The target is a MerR family transcriptional regulator from Marixanthomonas, possibly one domain of it: MAHSKYIQVTTYCKQTKIDRDFVDALQQYGLIEVRTTQKEPCIAEDDITEIERMFRLHKELGINLEGIDTLNHLVKRMHDMEAELFKLKQRLKLYE
The starting binder is an antibody Fv, VH and then VL, with each chain numbered sequentially from its first residue: VH: EVQLVQSGPELKKPGASVKVSCKASGYTFTEGNMNWVRQAPGQGLEWMGWINTKTGEPTYADDFKGRFVFSLDTSVSTAYLQISSLKAEDTAVYYCERNYGESNWGQGTLVTVSS VL: DIQVTQSPSSLSASVGDRVTITCITSTDVRKAVNWYQQKPGKVPKLLISGASNLEPGVPSRFSGSGSGTDFTLTISSLQPEDVATYYCLQRRGGLRTFGQGTKVEIK

A model of the two together, with the target as the first chain:
Amino acid sequence: MAHSKYIQVTTYCKQTKIDRDFVDALQQYGLIEVRTTQKEPCIAEDDITEIERMFRLHKELGINLEGIDTLNHLVKRMHDMEAELFKLKQRLKLYE
Amino acid sequence: EVQLVQSGPELKKPGASVKVSCKASGYTFTEGNMNWVRQAPGQGLEWMGWINTKTGEPTYADDFKGRFVFSLDTSVSTAYLQISSLKAEDTAVYYCERNYGESNWGQGTLVTVSS
Amino acid sequence: DIQVTQSPSSLSASVGDRVTITCITSTDVRKAVNWYQQKPGKVPKLLISGASNLEPGVPSRFSGSGSGTDFTLTISSLQPEDVATYYCLQRRGGLRTFGQGTKVEIK
């Protein structure tokens, strides 16, 4: 795994105008990880897309963090089911 | 340097109340919720819940809904655990813990409940 | 609530042995598992966060792995100072659950 780049939580929130409280709540719910780097709390740049997606769900749809956690789980389950269906369809084609 | 300093040991009779304090220093108090963890003598760790240090809203684990109350005094960066109607089974070490980028534990407060 | 089952409950091994401790959750918690070490008479110390992220100052002989429901803490070469009880903690959502703990001793 290549080294992930990190951005300070304070810098990220200032640049994006995403509320610090929201980022802190995501960490508390296990939806992202915050790591202390050089004595400052930081997030991985690889997580930014997910943070912003979850922020839109919260801001635009009014979904609370419990709902976002549940939605993330269900979406993952749906993707796993789609992958399984694809595999089964490919195996079925072998009988044609 | 992040420090969580807890109040000293308590010896109580059944039916009494106790209030354990956890004073934080070395970081911005509102960065990271304050967790409370119980460890009865010779037993494992039990997560009791947490308090949101920005809003004061507590979350309790199911076994700790009732006699256990979390609170804050943000002016002195201190979290509190109050246990009412103490029972012998409440005898334990109570820890405060902050996990935000790193994990910091208080030294623990022994609460002993005996007749 | 999410149940967490930790195994074994205790183990005894020789210095230099590879030690493996497992933690199984009742539901998918993705990578939201931490591992703690508690030496006798001491407060717990975080070793691993996010299933596999080694905390600063923790010796490299400790490693964590797993995702979903199955998680492992590994000590590649057990040392005398590793005598302790180890706990996993699931931290998905608004609740936390500690495993029952694994006591590790030297033969």
């Amino acid at each position: 795994m290549a080294h992930s780049k990190y951005i300070q939580v304070t810098t990220y929130c200032k640049q994006t105008k995403i509320d610090r409280d929201f980022v802190d709540a995501l960490q508390q719910y296990g939806l992202i990880e915050v790591r202390t780097t050089q004595k400052e709390p930081c997030i991985a740049e690889d997580d930014i897309t997910e943070i912003e997606r979850m922020f839109r769900l919260h801001k635009e749809l009014g979904i609370n963090l419990e709902g976002i956690d549940t939605l993330n789980h269900l979406v993952k389950r749906m993707h796993d089911m789609e992958a399984e269906l694809f595999k089964l369809k490919q195996r079925l084609k072998l009988y044609e | 340097e992040v420090q969580l300093v807890q109040s000293g040991p308590e010896l109580k009779k059944p039916g009494a109340s106790v209030k354990v304090s956890c004073k934080a220093s070395g970081y911005t108090f509102t960065e990271g919720n304050m967790n409370w963890v119980r460890q009865a003598p010779g037993q494992g760790l039990e997560w009791m819940g947490w308090i949101n240090t920005k809003t004061g809203e507590p979350t309790y684990a199911d076994d700790f809904k009732g006699r256990f109350v979390f609170s804050l005094d943000t002016s002195v960066s201190t979290a509190y655990l109050q246990i009412s109607s103490l029972k012998a089974e409440d005898t334990a070490v109570y820890y405060c813990e902050r996990n935000y980028g790193e994990s910091n534990w208080g030294q623990g407060t022994l609460v002993t409940v005996s007749s | 609530d999410i149940q967490v089952t930790q195994s074994p409950s205790s183990l005894s091994a020789s210095v230099g042995d590879r030690v493996t401790i497992t933690c199984i959750t009742s539901t998918d918690v993705r990578k939201a598992v931490n591992w703690y070490q508690q030496k006798p008479g001491k407060v717990p110390k975080l070793l691993i966060s996010g299933a596999s992220n080694l905390e600063p100052g923790v010796p490299s002989r400790f490693s964590g792995s797993g995702s979903g429901t199955d998680f492992t803490l590994t000590i590649s070469s057990l040392q005398p100072e590793d005598v302790a009880t180890y706990y996993c903690l699931q931290r998905r959502g608004g609740l936390r659950t500690f495993g029952q703990g694994t006591k590790v001793e030297i033969k």
Every structure and every effect on binding described here was computed, not measured; the effects are plausible, but they remain predictions.

The first round began from the starting design as the template and made two swaps in VL, N53W + G93Y. Asn53 had packed against the target's Arg35. Gly93, which has no side chain, had paired backbone to backbone with the target's Tyr29 through hydrogen bonds. Scoring N53W + G93Y suggests poorer binding to the target, so the template stayed as it was. The new side chains could not be placed with any confidence, so there are no contacts to compare. One possibility is that a large tyrosine crowded a spot that had held only glycine.

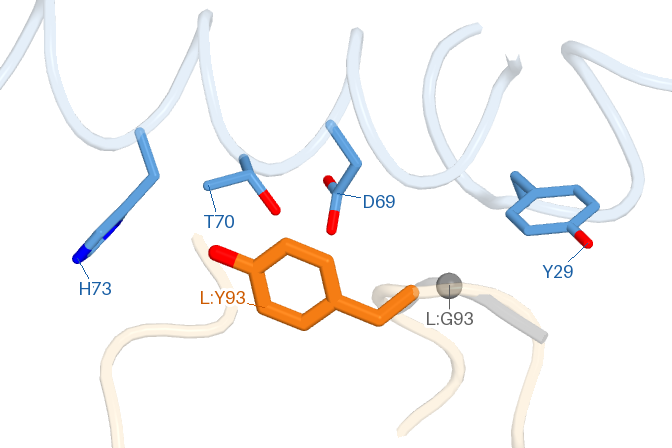
In this close-up of VL G93Y, laid onto the earlier design's pose, the old side chain is gray, the new one orange, and the target's Tyr29, Asp69, Thr70 and His73 blue. Only one of the repeated predictions is pictured each time, with dashes for its possible hydrogen bonds; the discussion ignores those that don't recur across predictions.

The second round combined VH E31L + VH N99R + VL R30I. VH Glu31 had formed a salt bridge with the target's Arg20, VH Asn99 had offered a backbone hydrogen bond to Gln27, and VL Arg30 had formed a salt bridge with Asp69. With E31L + N99R + R30I, the predicted affinity of the binder for the target falls a long way, and the template was kept. The model again gave no reliable placement for the new residues. A fair inference is that Leu31, being uncharged, could not form a salt bridge with Arg20 or anything else nearby, but the round cannot separate the three swaps.

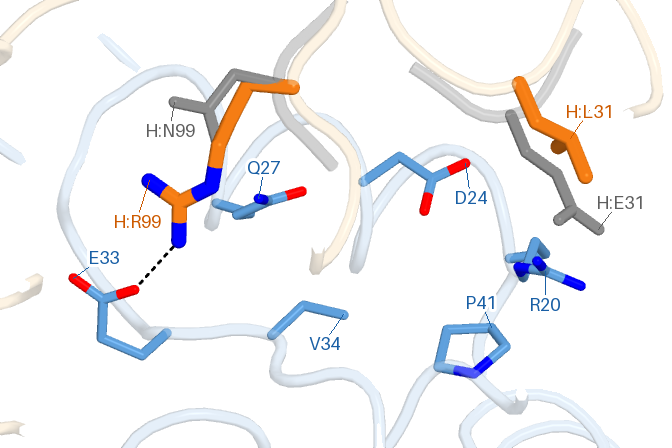
Close-up of VH N99R and E31L, with the target's Arg20, Asp24, Gln27, Glu33, Val34 and Pro41.

Round three made two swaps in VH, E31R + G101D. Glu31 still had its salt bridge with the target's Arg20. Gly101 had hydrogen-bonded to Thr36 through its backbone. If the binder is given E31R + G101D, it will likely bind the target better, and both swaps became part of the template. Asp101 kept a backbone hydrogen bond to Thr36, added one from its side chain, and packed on Val34, Arg35, Thr36 and Pro41. Arg31 lay close to the like-charged Arg20 but formed a salt bridge with Asp24. The likely benefit at 101 is an acidic, polar side chain beside a threonine and an arginine, though the round does not isolate it from E31R.

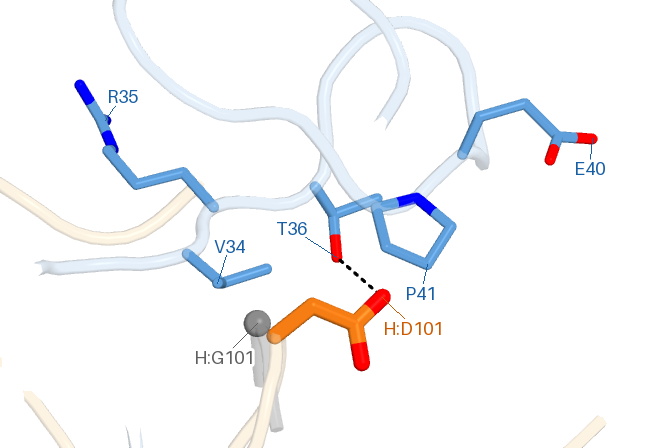
Close-up of VH G101D, with the target's Val34, Arg35, Thr36, Glu40 and Pro41.

Round four returned to VL with A32S + G93F. Ala32 had made only slight contact with the target's Gly30, and Gly93 had its backbone pairing with Tyr29. A32S + G93F in the binder: by prediction, likely a poorer binder than the template, which was left unchanged. Ser32 gained a hydrogen bond to the backbone of Gly30, and Phe93 kept the pairing with Tyr29 while packing on Asp69. VL Arg92, however, lost its packing on His73. A greasy ring against a charged aspartate is probably a poor match.

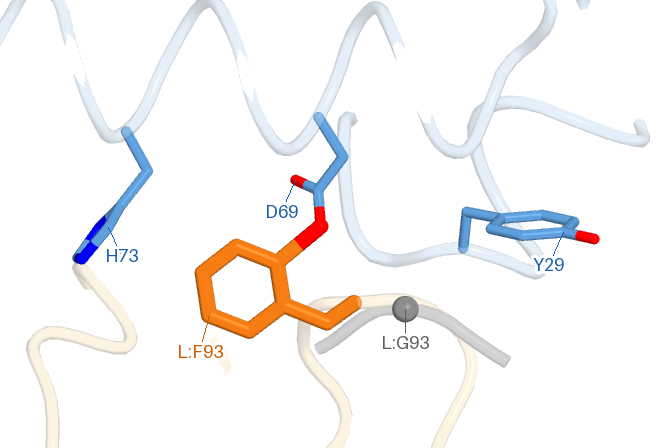
Close-up of VL G93F, with the target's Tyr29, Asp69 and His73.

In the fifth round the swaps were all in VH: G32I + Y100A + D101R. Gly32 had grazed the target's Gln28. Tyr100 had hydrogen-bonded to Arg20 and Asp24, packed on Asp24, Gln27, Val34 and Pro41, and made a backbone hydrogen bond to Gln27. Asp101 had the Thr36 and Arg35 contacts described above. Introducing G32I + Y100A + D101R into the binder greatly decreased its predicted affinity for the target, and the template did not change. No dependable pose came out for the three new residues. Alanine has neither the ring nor the hydroxyl of tyrosine, which may account for part of the loss.

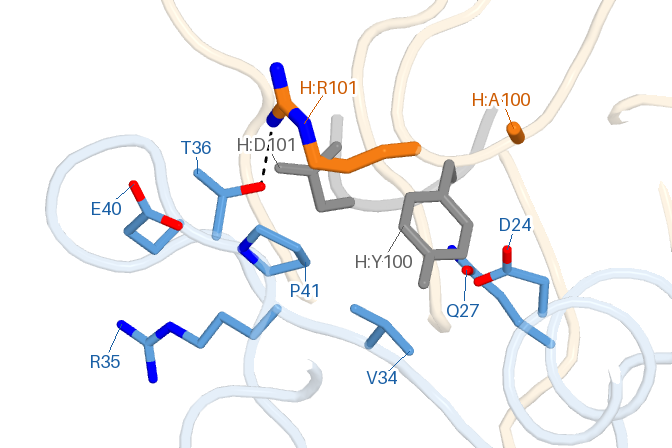
Close-up of VH D101R and Y100A, with the target's Asp24, Gln27, Val34, Arg35, Thr36, Glu40 and Pro41.

Round six put three swaps into VL: S49Q + G94R + R96K. Ser49 had touched the target's Glu33 only lightly, and Gly94 had been no closer to Tyr29. Arg96 had hydrogen-bonded to the backbone of Gln28. In the prediction, S49Q + G94R + R96K renders the binder stickier toward the target, and all three were carried forward. Arg94 now packed on Tyr29 and Glu66, while Gln49 and Lys96 made only marginal contacts. VH Trp50 also gained packing on Tyr29. A long, positively charged side chain plausibly suits a patch with an acidic residue and an aromatic one, but the gain belongs to the three swaps together.

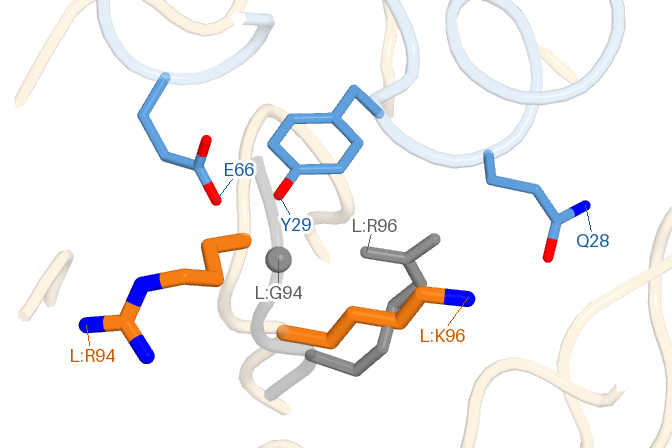
Close-up of VL G94R and R96K, with the target's Gln28, Tyr29 and Glu66.

Round seven paired VH E102M with VL R94L. Glu102 had been at the edge of contact with the target's Thr36, and Arg94 had its packing on Tyr29 and Glu66. Scoring E102M + R94L suggests much poorer binding to the target, so neither swap was kept. Met102 did pack on Thr36, but Leu94 reached only Tyr29. Elsewhere VH Arg31 lost its salt bridge with Asp24, and VH Asn33 and Asn99 lost backbone hydrogen bonds to Gln28. Leucine has no charge to offer Glu66, which may be part of the cost.

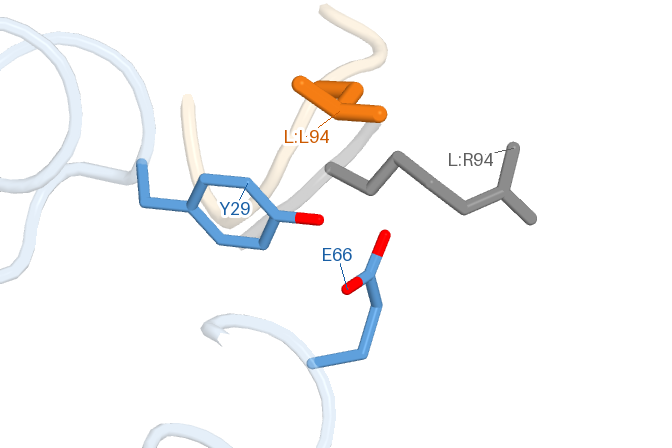
Close-up of VL R94L, with the target's Tyr29 and Glu66.

Round eight tested R30K + G93H in VL. Arg30 had by now come to hydrogen-bond to the backbone of the target's Leu31, and Gly93 was still paired with Tyr29. With R30K + G93H, the predicted affinity of the binder for the target falls steeply, and the template stood. Lys30 settled on no lasting contact. His93 gained a hydrogen bond to Asp69 but lost the backbone pairing with Tyr29, probably a bad exchange.

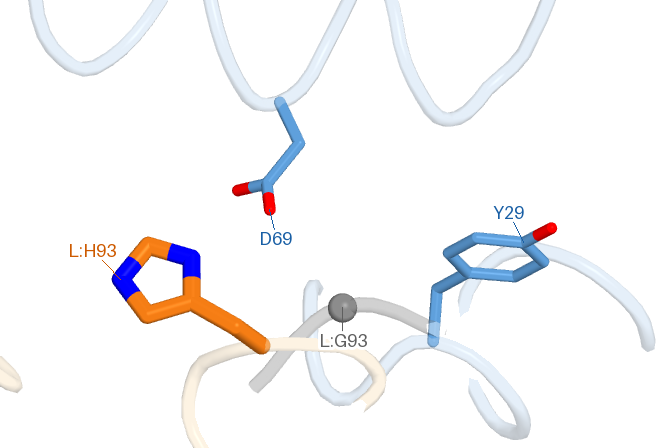
Close-up of VL G93H, with the target's Tyr29 and Asp69.

Round nine joined VH Y100F to VL L54F. Tyr100 had its hydrogen bonds to the target's Arg20 and Asp24 along with its broad packing, and Leu54 had a backbone hydrogen bond to Arg35. If the binder is given Y100F + L54F, it will likely bind the target far worse, and the template was retained. Phe54 kept the backbone bond, but Phe100 held no steady contact at all. VH Asp101 picked up contacts with Gln27, which evidently did not compensate. Phenylalanine differs from tyrosine only by the missing hydroxyl, so the likely reason is the loss of polar bonding to Arg20 and Asp24.

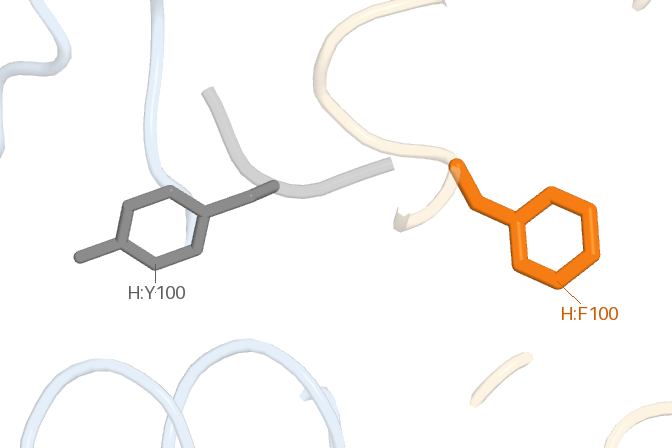
Close-up of VH Y100F, with the old binder laid onto the new pose and no target residue close enough to be drawn.

Round ten combined VH S103D with VL R30D. Ser103 had no steady contact with the target, while Arg30 still had its hydrogen bond to the backbone of Leu31. S103D + R30D in the binder: by prediction, likely a better binder than the template, and both swaps joined it. The contacts do not explain this. Neither new aspartate touched the target steadily, and the hydrogen bonds from Arg30 and from VL Leu54 were lost. The only gain was packing of VL Arg92 on Leu31.

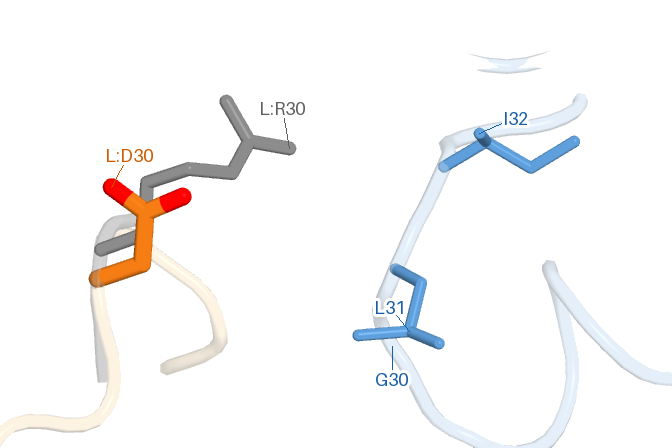
Close-up of VL R30D, with the target's Gly30, Leu31 and Ile32.

Round eleven brought VH G32A + VL Q49E + VL G93R. Gly32 had brushed the target's Gln28, Gln49 had lightly touched Glu33 and Val34, and Gly93 had its pairing with Tyr29. Introducing G32A + Q49E + G93R into the binder decreased its predicted affinity for the target by a large margin, leaving the template in place. None of the three could be positioned with confidence. Glu49 would bring a negative charge toward the negative Glu33, which is one possible problem among several.

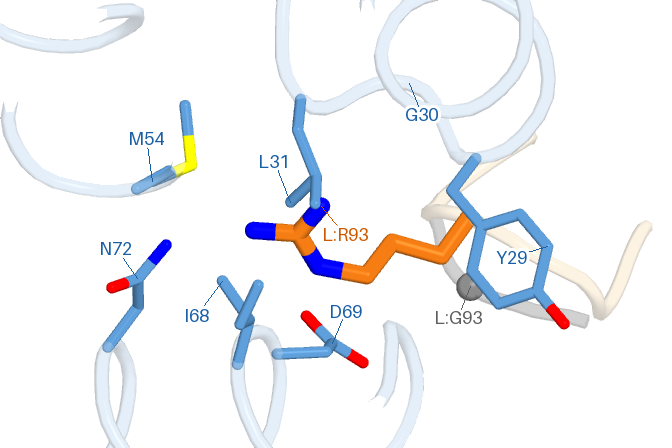
Close-up of VL G93R, laid onto the earlier design's pose, with the target's Tyr29, Gly30, Leu31, Met54, Ile68, Asp69 and Asn72.

Round twelve changed VH at N99S + Y100L. Asn99 had a backbone hydrogen bond to the target's Gln28, and Tyr100 had its full set of contacts. In the prediction, N99S + Y100L renders the binder less sticky toward the target, and the template was not altered. Ser99 packed on Gln28. Leu100 kept its backbone bond to Gln27 and packed on Asp24, Gln27 and Gln28, but its contacts with Arg20, Val34 and Pro41 were gone. As with phenylalanine, leucine cannot replace the hydroxyl's hydrogen bonds.

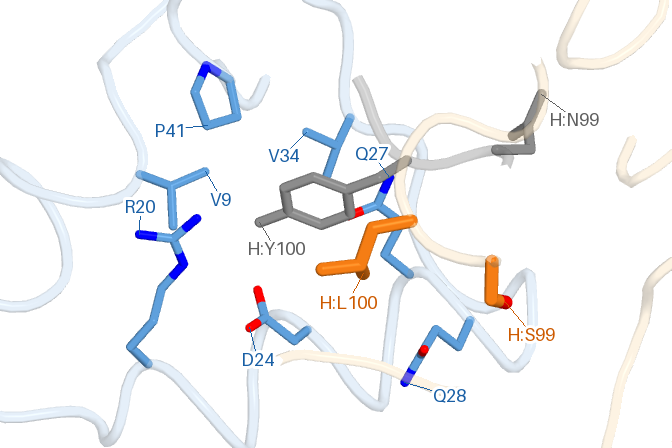
Close-up of VH Y100L and N99S, with the target's Val9, Arg20, Asp24, Gln27, Gln28, Val34 and Pro41.

Round thirteen set VH D101Y beside VL R92S + G93F. Asp101 had bonded to the target's Thr36 and packed on Arg35, Thr36 and Pro41. Arg92 had formed a salt bridge with Asp69, hydrogen-bonded to His73, and packed on Leu31 and His73. Gly93 had paired with Tyr29. Scoring D101Y + R92S + G93F suggests far poorer binding to the target, and none was adopted. Tyr101 turned to Asp24, Gln27, Val34 and Pro41, and lost Thr36. Phe93 kept its pairing and packed widely, but Ser92 scarcely met the target. A neutral serine cannot replace arginine's salt bridge with Asp69, a likely part of the loss.

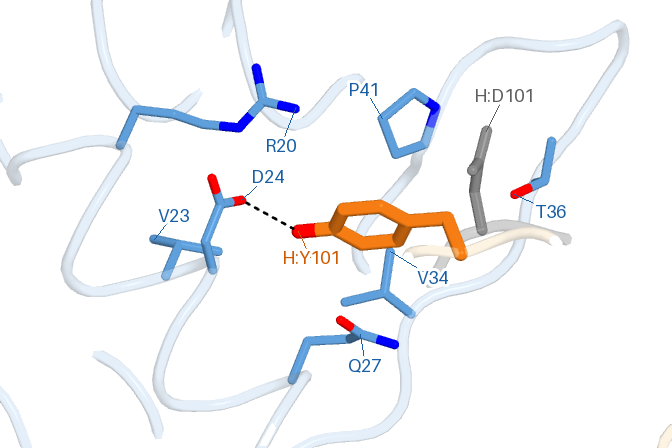
Close-up of VH D101Y, with the target's Arg20, Val23, Asp24, Gln27, Val34, Thr36 and Pro41.

Round fourteen stayed in VL with D28G + L54R + G93L. Asp28 had formed a salt bridge with the target's Lys76 and a backbone hydrogen bond to His73. Leu54 had been marginal to Arg35, and Gly93 had paired with Tyr29. With D28G + L54R + G93L, the predicted affinity of the binder for the target falls heavily, and the template carried on as before. Leu93 kept the pairing and packed on Tyr29, Glu66 and Asp69, but Gly28 and Arg54 made no steady contact. Losing the negative charge that faced Lys76 is a reasonable suspect.

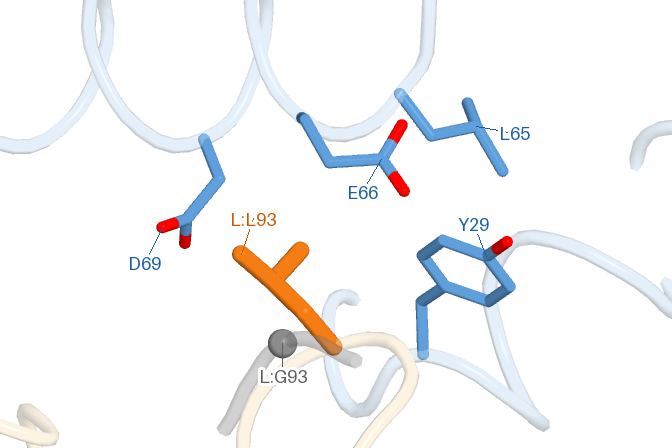
Close-up of VL G93L, with the target's Tyr29, Leu65, Glu66 and Asp69.

Round fifteen paired VH K54N with VL R91K. Lys54 had packed on the target's Asp21 and formed a salt bridge with it, and Arg91 had a salt bridge with Glu33. If the binder is given K54N + R91K, it will likely bind the target much worse, so the template kept both original residues. Lys91 preserved the salt bridge with Glu33, whereas Asn54 managed only a hydrogen bond to Asp21. VH Asn33 and Asn99 also lost their contacts with Gln28. The neutral asparagine opposite Asp21 is the likelier weakness, though the swaps were not separated.

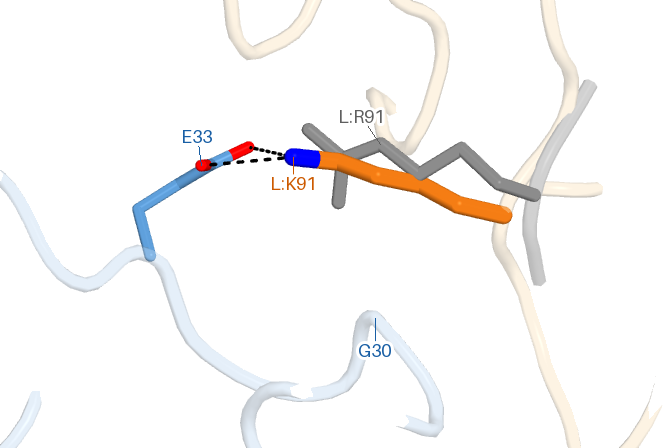
Close-up of VL R91K, with the target's Gly30 and Glu33.

Round sixteen took VH N33Q + VH W50H + VL G93W. Asn33 had packed on the target's Gln28 and made a backbone hydrogen bond to it, Trp50 had packed on Gln28 and Tyr29, and Gly93 had paired with Tyr29. N33Q + W50H + G93W in the binder: by prediction, likely a far poorer binder than the template, which remained in force. The new residues had no trustworthy placement. Histidine is smaller than tryptophan and would probably cover less of Gln28 and Tyr29.

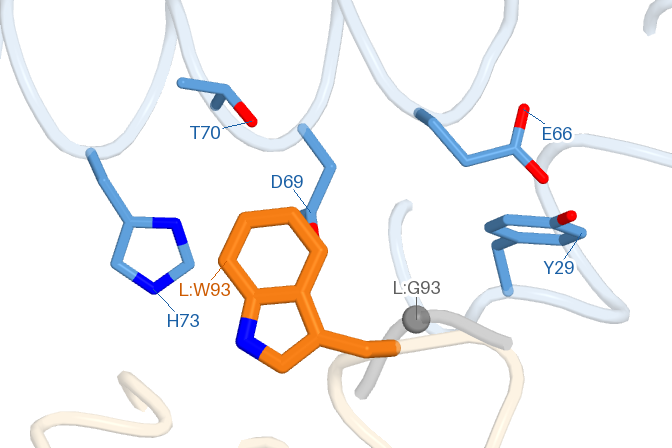
Close-up of VL G93W, laid onto the earlier design's pose, with the target's Tyr29, Glu66, Asp69, Thr70 and His73.

Round seventeen put the starting residues back at two VH positions, R31E + D101G. Arg31 had packed on the target's Arg20 despite the like charge, and Asp101 had its bonds to Thr36 and its packing on Arg35, Thr36 and Pro41. Introducing R31E + D101G into the binder decreased its predicted affinity for the target, and the template held. Glu31 regained a salt bridge with Arg20, but Gly101 was left with only a backbone pairing to Val34. The likely cost is the missing acidic side chain at 101, since the charge match at 31 had improved.

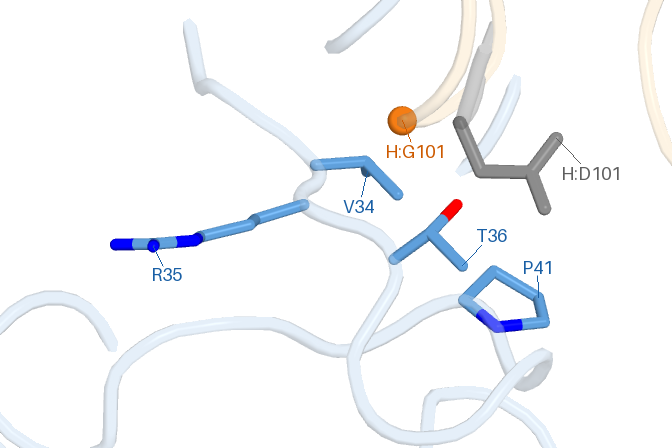
Close-up of VH D101G, with the target's Val34, Arg35, Thr36 and Pro41.

The last round combined VH D101I + VL G50M + VL R94Y. Asp101 had the same contacts as before, Gly50 had lain at the margin of the target's Glu33, and Arg94 had packed on Tyr29. In the prediction, D101I + G50M + R94Y renders the binder far less sticky toward the target, and the template was final. No confident placement emerged, so the contacts are silent. Isoleucine's side chain cannot hydrogen-bond to Thr36, which may have contributed.

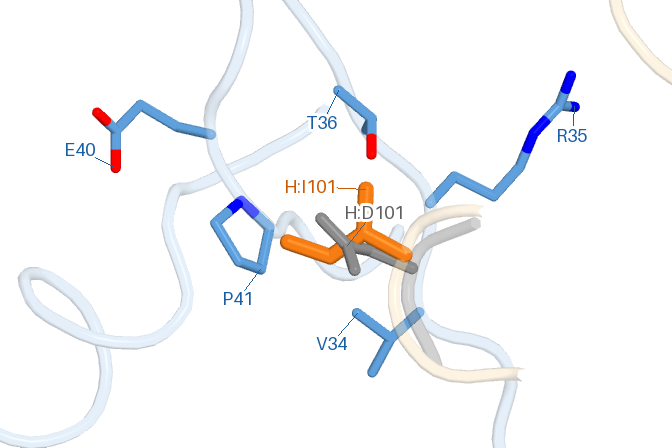
Close-up of VH D101I, laid onto the earlier design's pose, with the target's Val34, Arg35, Thr36, Glu40 and Pro41.

The best design overall was therefore the template from round ten, carrying E31R, G101D and S103D in VH and R30D, S49Q, G94R and R96K in VL. It is predicted to bind far better than the starting design, with moderate confidence in its modelled interface: VH: EVQLVQSGPELKKPGASVKVSCKASGYTFTRGNMNWVRQAPGQGLEWMGWINTKTGEPTYADDFKGRFVFSLDTSVSTAYLQISSLKAEDTAVYYCERNYDEDNWGQGTLVTVSS VL: DIQVTQSPSSLSASVGDRVTITCITSTDVDKAVNWYQQKPGKVPKLLIQGASNLEPGVPSRFSGSGSGTDFTLTISSLQPEDVATYYCLQRRGRLKTFGQGTKVEIK

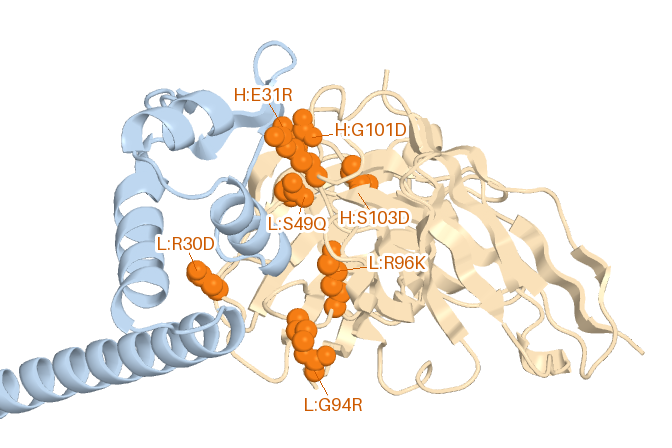
The whole final complex, with the target pale blue, the binder pale orange, and the side chains that differ from the start shown as orange spheres.

What does this target want from a binder? The predictions favor a polar aromatic at VH 100: tyrosine bonds to the target's Arg20 and Asp24, and every round that replaced it, with alanine, phenylalanine or leucine, did worse. They favor aspartate at VH 101, beside Thr36 and Arg35, where arginine, tyrosine, glycine and isoleucine all appeared in losing rounds. VH Trp50 and Asn33 cover Gln28, with Trp50 also on Tyr29; they were changed only once, together, so the case for keeping them is sound but less tested.

Around these, opposite charges matter. The predictions favor basic side chains facing the target's acids: VH Lys54 at Asp21, VL Arg92 at Asp69 and VL Arg91 at Glu33, where lysine kept the salt bridge but was never tested alone. VL Asp28 answers Lys76. At VL 94, arginine came in with a gain, and leucine and tyrosine with losses.

VL Gly93 is best left alone. Seven rounds put a larger side chain there and all did worse, even when the pairing with Tyr29 survived. Other swaps came along each time, so the evidence is consistent but not clean. Two preferences remain unexplained: arginine at VH 31, near the like-charged Arg20, and aspartate at VL 30, which touches nothing steadily. In general, avoid greasy replacements at VH 100 and 101, neutral ones where a salt bridge stands, and bulk at VL 93.